# Swaps in a minibinder against a Lachnellula RNase III domain-containing protein

The target was an RNase III domain-containing protein from Lachnellula.

Target sequence: MMVKSKAVVVPEVEKIMNYRCKNPELCWEALQGKQPGKYPEGNKRLAMLGDKTMAHAQLKKWYVSGLNTEAGSQIVSSLGANWHLTMRGKQLGLDRLINPGPAQKGLVSDFLVADTMEALVGAVEMDGATKEELEEVMERLGVL

Starting binder: HHHRHFTRARYERMKEIIKRILELVKRLYEEYDPEILQRILELRVELAEIDPIAMKVLQEALNNGETEGKDNDDVAEAVLAEAEAQ

Here is the predicted structure of the unmutated complex.
Amino acid sequence: MMVKSKAVVVPEVEKIMNYRCKNPELCWEALQGKQPGKYPEGNKRLAMLGDKTMAHAQLKKWYVSGLNTEAGSQIVSSLGANWHLTMRGKQLGLDRLINPGPAQKGLVSDFLVADTMEALVGAVEMDGATKEELEEVMERLGVL
Amino acid sequence: HHHRHFTRARYERMKEIIKRILELVKRLYEEYDPEILQRILELRVELAEIDPIAMKVLQEALNNGETEGKDNDDVAEAVLAEAEAQ
Repeated sequence: MMVKSKAVVVPEVEKIMNYRCKNPELCWEALQGKQPGKYPEGNKRLAMLGDKTMAHAQLKKWYVSGLNTEAGSQIVSSLGANWHLTMRGKQLGLDRLINPGPAQKGLVSDFLVADTMEALVGAVEMDGATKEELEEVMERLGVL
Repeated sequence: HHHRHFTRARYERMKEIIKRILELVKRLYEEYDPEILQRILELRVELAEIDPIAMKVLQEALNNGETEGKDNDDVAEAVLAEAEAQ
């Protein structure tokens, strides 16, 4: 099976994000689907965090804009939407870097691509990125 | 068993907005462009202000891949039919 190593995929993801992880284990975790052992839920914990990190940054930018709350709601729901995250993740080539885990039989599902986008944001935050670094990553990923 | 019915004018307005959103989403799929994304956001606000159920149905269709490979006119009609059924 074509499982790519951490030493191969982490630098490629760092290039996509234009961000260098201090702890490459976080970036590696972000690329994992559900699997026995170290990542029983794959990247879901990082994705849960990243979803909120994204929404927080999106709403801060919206608040400064002065737009009404319906616009704020549509910004968050659109930028965090599964179709958008999946589309952008595939355009960035993330689907080729994800380890889908054995239950997926080598397939990288659209949901896993979307979760990975969120998980990368969560990983960058947990890595200790500055506010500016995190925002630049999110802009490059198309989620800010 | 509660069916909603759109007036003809409201139906045609929403259908046009949905078709425009779908066209712009297709363009985003071909090449990422933050200006197109911003235009989609504006149209989403317009649609949600007319009928938030229609916006939710459209979002679900996009998320589930139900728009892929289909004519945008047909997708818009299906979204509005589902929204009326809510």

All structures and binding outcomes here were computational predictions, and none was measured.

## 1. Y29L/Y32D/L62I

Binder Tyr29 lay against target Trp83 and Met87, with a backbone hydrogen bond to Gln91. Binder Tyr32 touched target Arg88 and Gly142, and binder Leu62 touched target Trp83. The variant was predicted to bind far worse than the start, which remained the working design. It could not be placed reliably on the target. Losing both aromatic rings may have cost packing, but no swap was isolated.

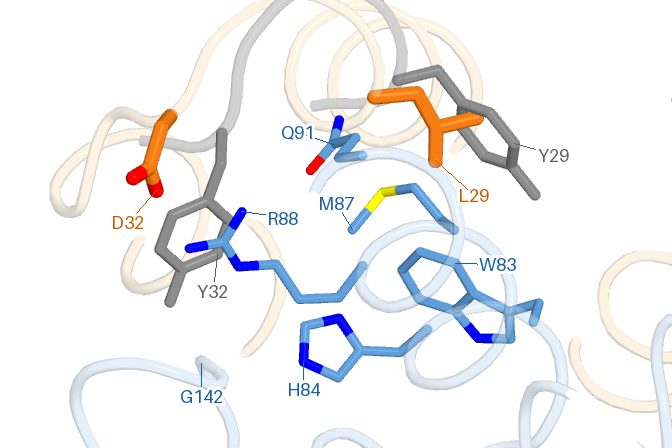
Y29L/Y32D laid onto the earlier pose near target Trp83, Met87 and Arg88, with old side chains gray, new ones orange and target residues blue. Each close-up shows one of several predicted models, with close polar atoms joined by dashes; the text counts only contacts that most of the models share.

## 2. R10K/L37Q

Binder Leu37, in helix 2, rested on target Leu79 and His84, while binder Arg10 had no stable contact. With these swaps, predicted engagement was enhanced, and the candidate became the working design. Gln37 still touched target Leu79 and now hydrogen-bonded to His84. Since binder Lys10 also lacked a stable contact, a polar partner for the histidine seemed the likelier explanation.

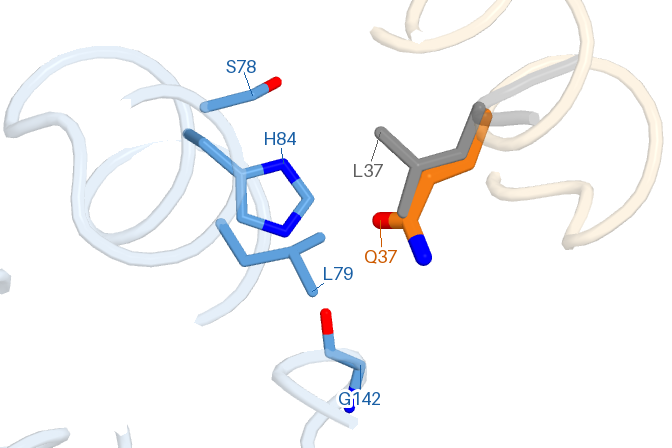
L37Q beside target Leu79 and His84.

## 3. Y32Q

Binder Tyr32, in a loop, leaned on target Arg88. Modeling suggested a large loss of affinity, and the swap was dropped. Gln32 still reached Arg88, but binder Tyr29 lost target Trp83 and binder Gln37 lost target Leu79. The ring probably offered arginine a broader face and steadied the neighboring helices.

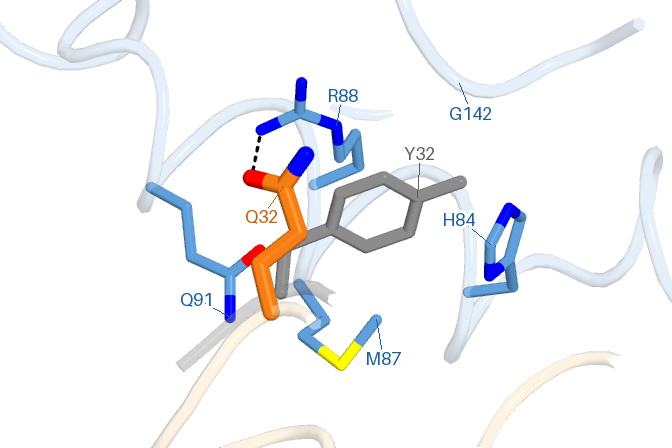
Y32Q beside target Arg88 and Gly142.

## 4. Q37N

Binder Gln37 touched target Leu79 and hydrogen-bonded to His84. The computed effect of shortening it was favorable for binding, and Q37N was carried forward. Asn37 kept the hydrogen bond while giving up Leu79. The shorter amide may have met the histidine with less strain, though the contacts alone did not explain the gain.

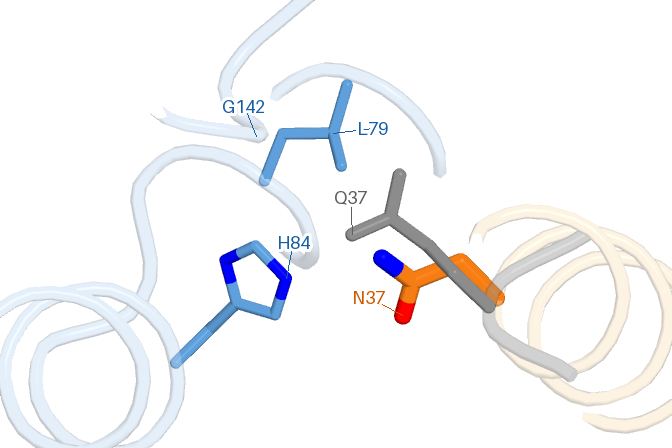
Q37N near target Leu79 and His84.

## 5. L28H

Binder Leu28, in helix 1, sat against target Trp83 and Met87, with a backbone hydrogen bond to Gln91. The variant behaved in the model as a severely compromised binder and was set aside. His28 kept Met87 and Gln91 but lost Trp83. Binder Tyr29 also left that tryptophan, and binder Asn37 lost its bond to target His84. A polar ring apparently suited this hydrophobic patch poorly.

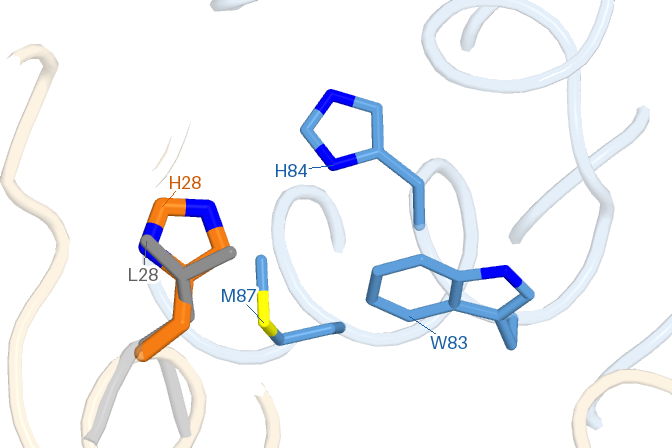
L28H near target Trp83, His84 and Met87.

## 6. N37Q/L62M

Binder Asn37 hydrogen-bonded to target His84, and binder Leu62, in helix 3, touched target Trp83. The predicted verdict for binding was impairment, so neither swap was kept. Gln37 regained target Leu79 while holding His84, and Met62 still met Trp83. Undoing the favorable Q37N could have accounted for the decline, leaving methionine's effect unclear.

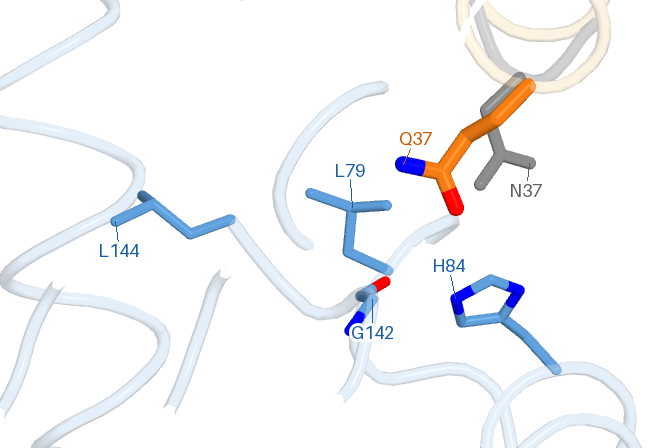
N37Q near target Leu79, His84 and Gly142.

## 7. L28F

Binder Leu28 contacted target Trp83 and Met87 and shared a backbone hydrogen bond with Gln91. The variant was expected to bind far worse, and leucine stayed. Phe28 kept those contacts and added target His84, but binder Tyr29 and Gln59 both lost hold of target Trp83. The ring probably crowded its neighbors. Together with L28H, this suggested that shape mattered here as well as hydrophobicity.

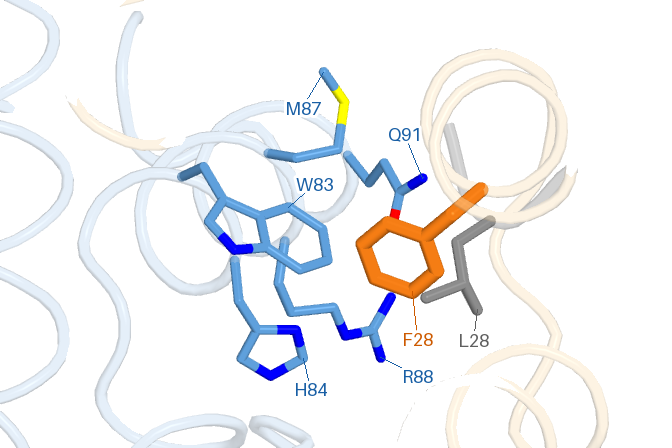
L28F among target Trp83, His84 and Met87.

## 8. Y29M/L62M

Binder Tyr29 and Leu62 both touched target Trp83, and the tyrosine also met target Met87 and Gln91. When the binder took on both methionines, its modeled engagement was impaired, and they were discarded. Met29 kept Met87 and the backbone bond to Gln91 but lost Trp83, which Met62 retained. A flexible chain may have been a poor substitute for aromatic packing, although the swaps were not separated.

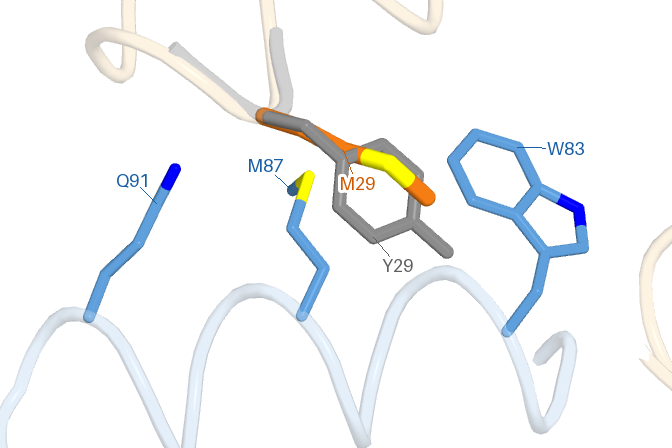
Y29M beside target Trp83, Met87 and Gln91.

## 9. N37Q/R44D/N64R

Binder Asn37 bonded to target His84. Binder Arg44, in helix 2, lay along target Gln74 and Ser78, hydrogen-bonding to the former, while binder Asn64 had no stable contact. Modeling suggested that the binder gained affinity, and all three swaps entered the working design.

Gln37 touched target Leu79 and hydrogen-bonded to His84 and the Gly142 backbone. Asp44 hydrogen-bonded to target Ser78, and Arg64 found no lasting partner. Binder Leu41 moved from target Ile75 to Leu79, binder Met55 reached target Gln74, and binder Gln59 bonded to target Ser77. Binder Leu28 and Ala48 lost target Trp83 and Glu70, respectively. Replacing the long arginine may have let the helices settle differently, making glutamine's reach useful, but no single swap could be credited.

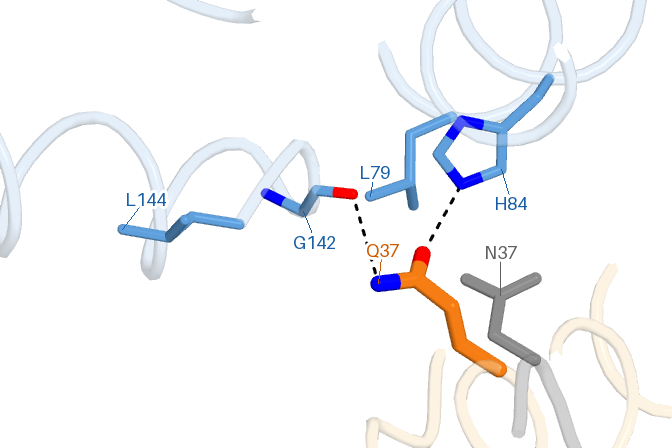
N37Q with target Leu79, His84 and Gly142.

## 10. L62A

Binder Leu62 rested against target Trp83. The computed effect of trimming it was roughly neutral for binding, and the working design stood. Ala62 still touched the tryptophan, suggesting that leucine's extra bulk contributed little.

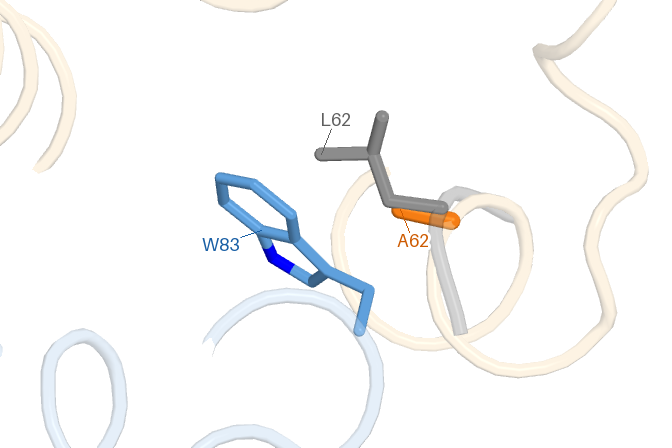
L62A beside target Trp83.

## 11. T7S/Q37L/M55R

Binder Gln37 engaged target Leu79, His84 and Gly142, and binder Met55, in helix 3, touched target Gln74. Binder Thr7 had no stable contact. The candidate behaved computationally as a much weaker binder and was dropped.

Ser7 remained unengaged. Leu37 touched target Leu79 and His84 without hydrogen bonds, while Arg55 bonded to target Ser77, Ser78 and the Gln74 backbone. Binder Gln59 traded target Ser77 and Ala81 for Trp83, and binder Val45 lost target Gln74. Losing the amide at 37 was a plausible cause, consistent with candidate 2, though the arginine may also have displaced its neighbors.

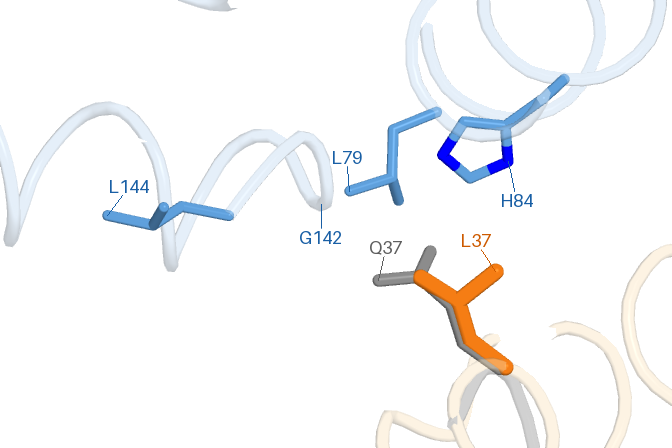
Q37L near target Leu79, His84 and Gly142.

## 12. L41V/Q59M

Binder Leu41 touched target Leu79, while binder Gln59 hydrogen-bonded to target Ser77 and lay against Ala81. The predicted verdict for binding was essentially no change, and neither swap was adopted. Val41 met target Ile75, Ser78 and Leu79, and Met59 kept only Ala81. Binder Gln37 gained packing against target His84, as did binder Asp44 against target Gln74 and Ser78. Either this offset the lost hydrogen bond, or that bond was worth little.

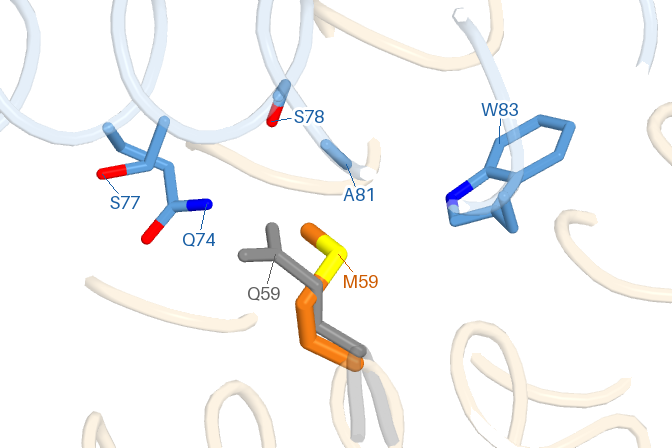
Q59M near target Ser77 and Ala81.

## 13. D44P

Binder Asp44 hydrogen-bonded to target Ser78. The variant was predicted to bind far worse, so aspartate stayed. Pro44 lost the bond and touched target Gln74, from which binder Ala48 and Met55 withdrew. Proline lacks a backbone amide hydrogen and probably distorted helix 2.

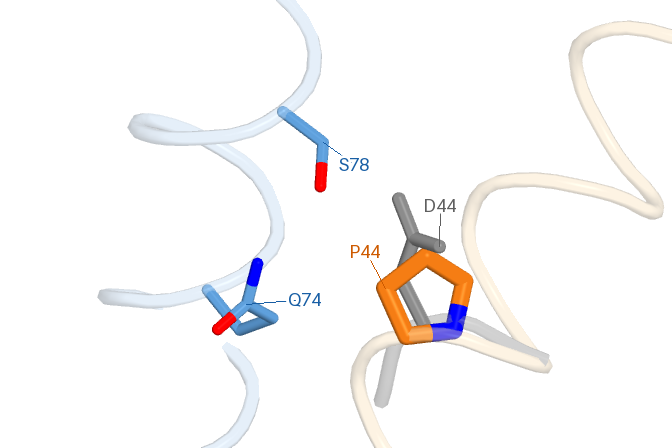
D44P beside target Gln74 and Ser78.

## 14. Q37Y/V45T

Binder Gln37 touched target Leu79 and bonded to His84 and Gly142, while binder Val45 nestled against target Ala71, Gln74 and Ile75. With both swaps, expected engagement was impaired, and the candidate was set aside. Tyr37 contacted target Leu79, Trp83 and His84, exchanging the earlier hydrogen bonds for bonding to the Ser78 backbone. Thr45 kept only Ala71, and binder Tyr32 lost target Gly142. Bulk at 37, polarity at 45, or both could have been responsible.

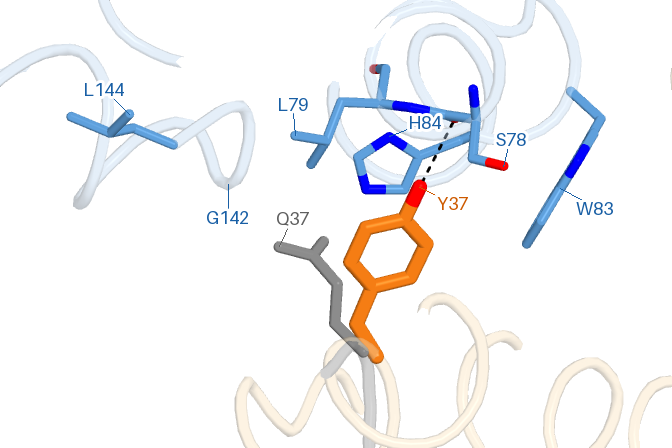
Q37Y among target Ser78, Leu79, Trp83 and His84.

## 15. E31G

Binder Glu31, in a loop, only grazed target Gln91. Modeling suggested that the binder roughly retained its affinity, and the working design was unchanged. Gly31 was similarly peripheral, so the side chain probably mattered little.

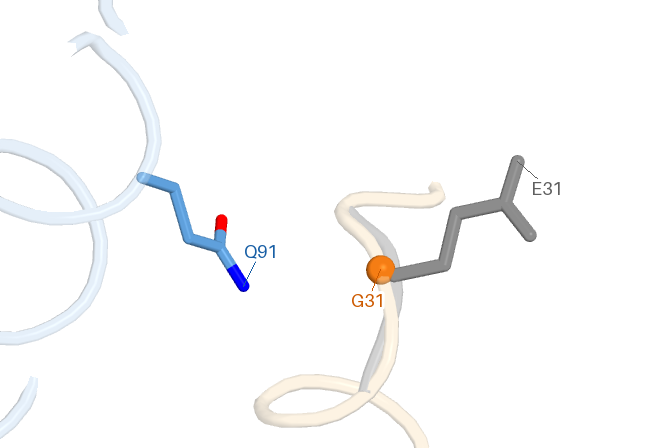
E31G near target Gln91.

## 16. Q59L

Binder Gln59, in helix 3, hydrogen-bonded to target Ser77 and touched Ala81. The computed effect on binding was about neutral, and glutamine stayed. Leu59 lay against both residues. As in candidate 12, nonpolar contact seemed an adequate substitute for the hydrogen bond.

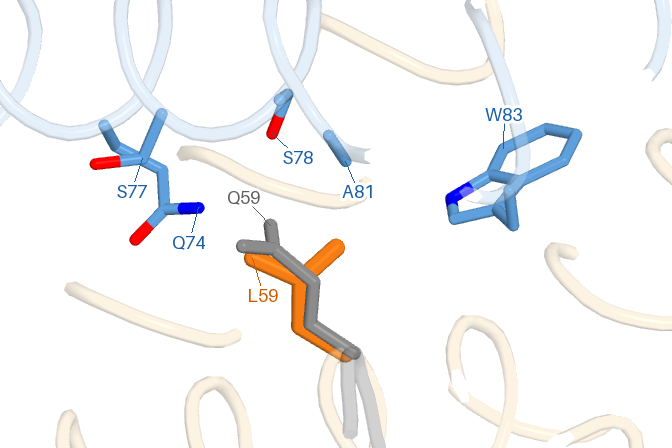
Q59L beside target Ser77 and Ala81.

## 17. L62F

Binder Leu62 contacted target Trp83. The variant behaved in the model as a binder about equivalent to the working design and was not adopted. Phe62 kept the contact, while binder Asn63 lost its packing against target Asn82. With alanine also tolerated, this position appeared insensitive to size.

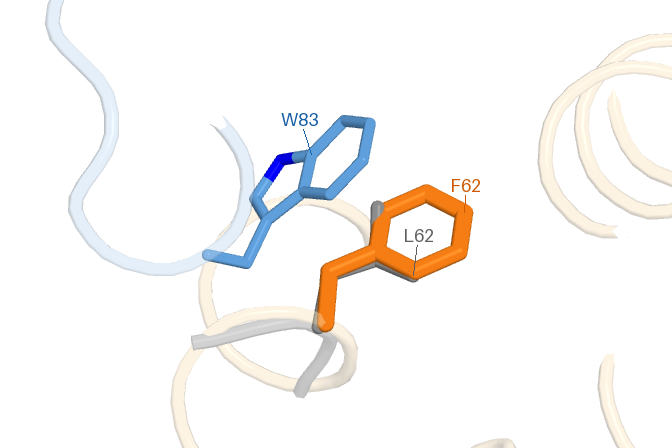
L62F beside target Trp83.

## The final design and what the predictions favored

Candidate 9 was the best overall. It differed from the start by R10K/L37Q/R44D/N64R and was predicted to bind far better, with a confidently modeled interface.

Final binder: HHHRHFTRAKYERMKEIIKRILELVKRLYEEYDPEIQQRILELDVELAEIDPIAMKVLQEALNRGETEGKDNDDVAEAVLAEAEAQ

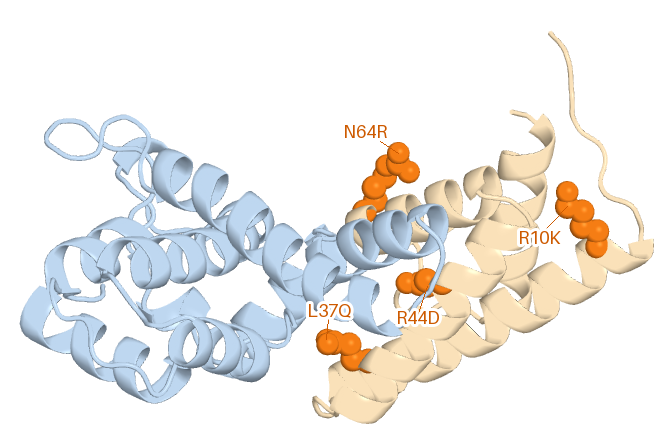
The final complex, with the target pale blue, the binder pale orange and side chains that differ from the start as orange spheres.

Around target Trp83, Met87 and Arg88, the predictions favored a binder with leucine at 28 and tyrosines at 29 and 32. At binder position 37 they favored an amide able to hydrogen-bond to target His84. Asparagine did better in the earlier setting, while glutamine served alongside R44D/N64R.

Along target Ala71 to Leu79, the favored binder offered nonpolar Leu41, Val45, Ala48 and Met55, with its Asp44 bonding to target Ser78. Binder Val25 and Asn63 also held target Trp83 but were never varied, and binder positions 31, 59 and 62 tolerated some change.

The predictions argued most clearly against histidine or phenylalanine at 28, glutamine at 32 and proline at 44. Removing the ring at 29, replacing the amide at 37, or introducing Thr45 or Arg55 also looked unfavorable, though each was tried only with other swaps.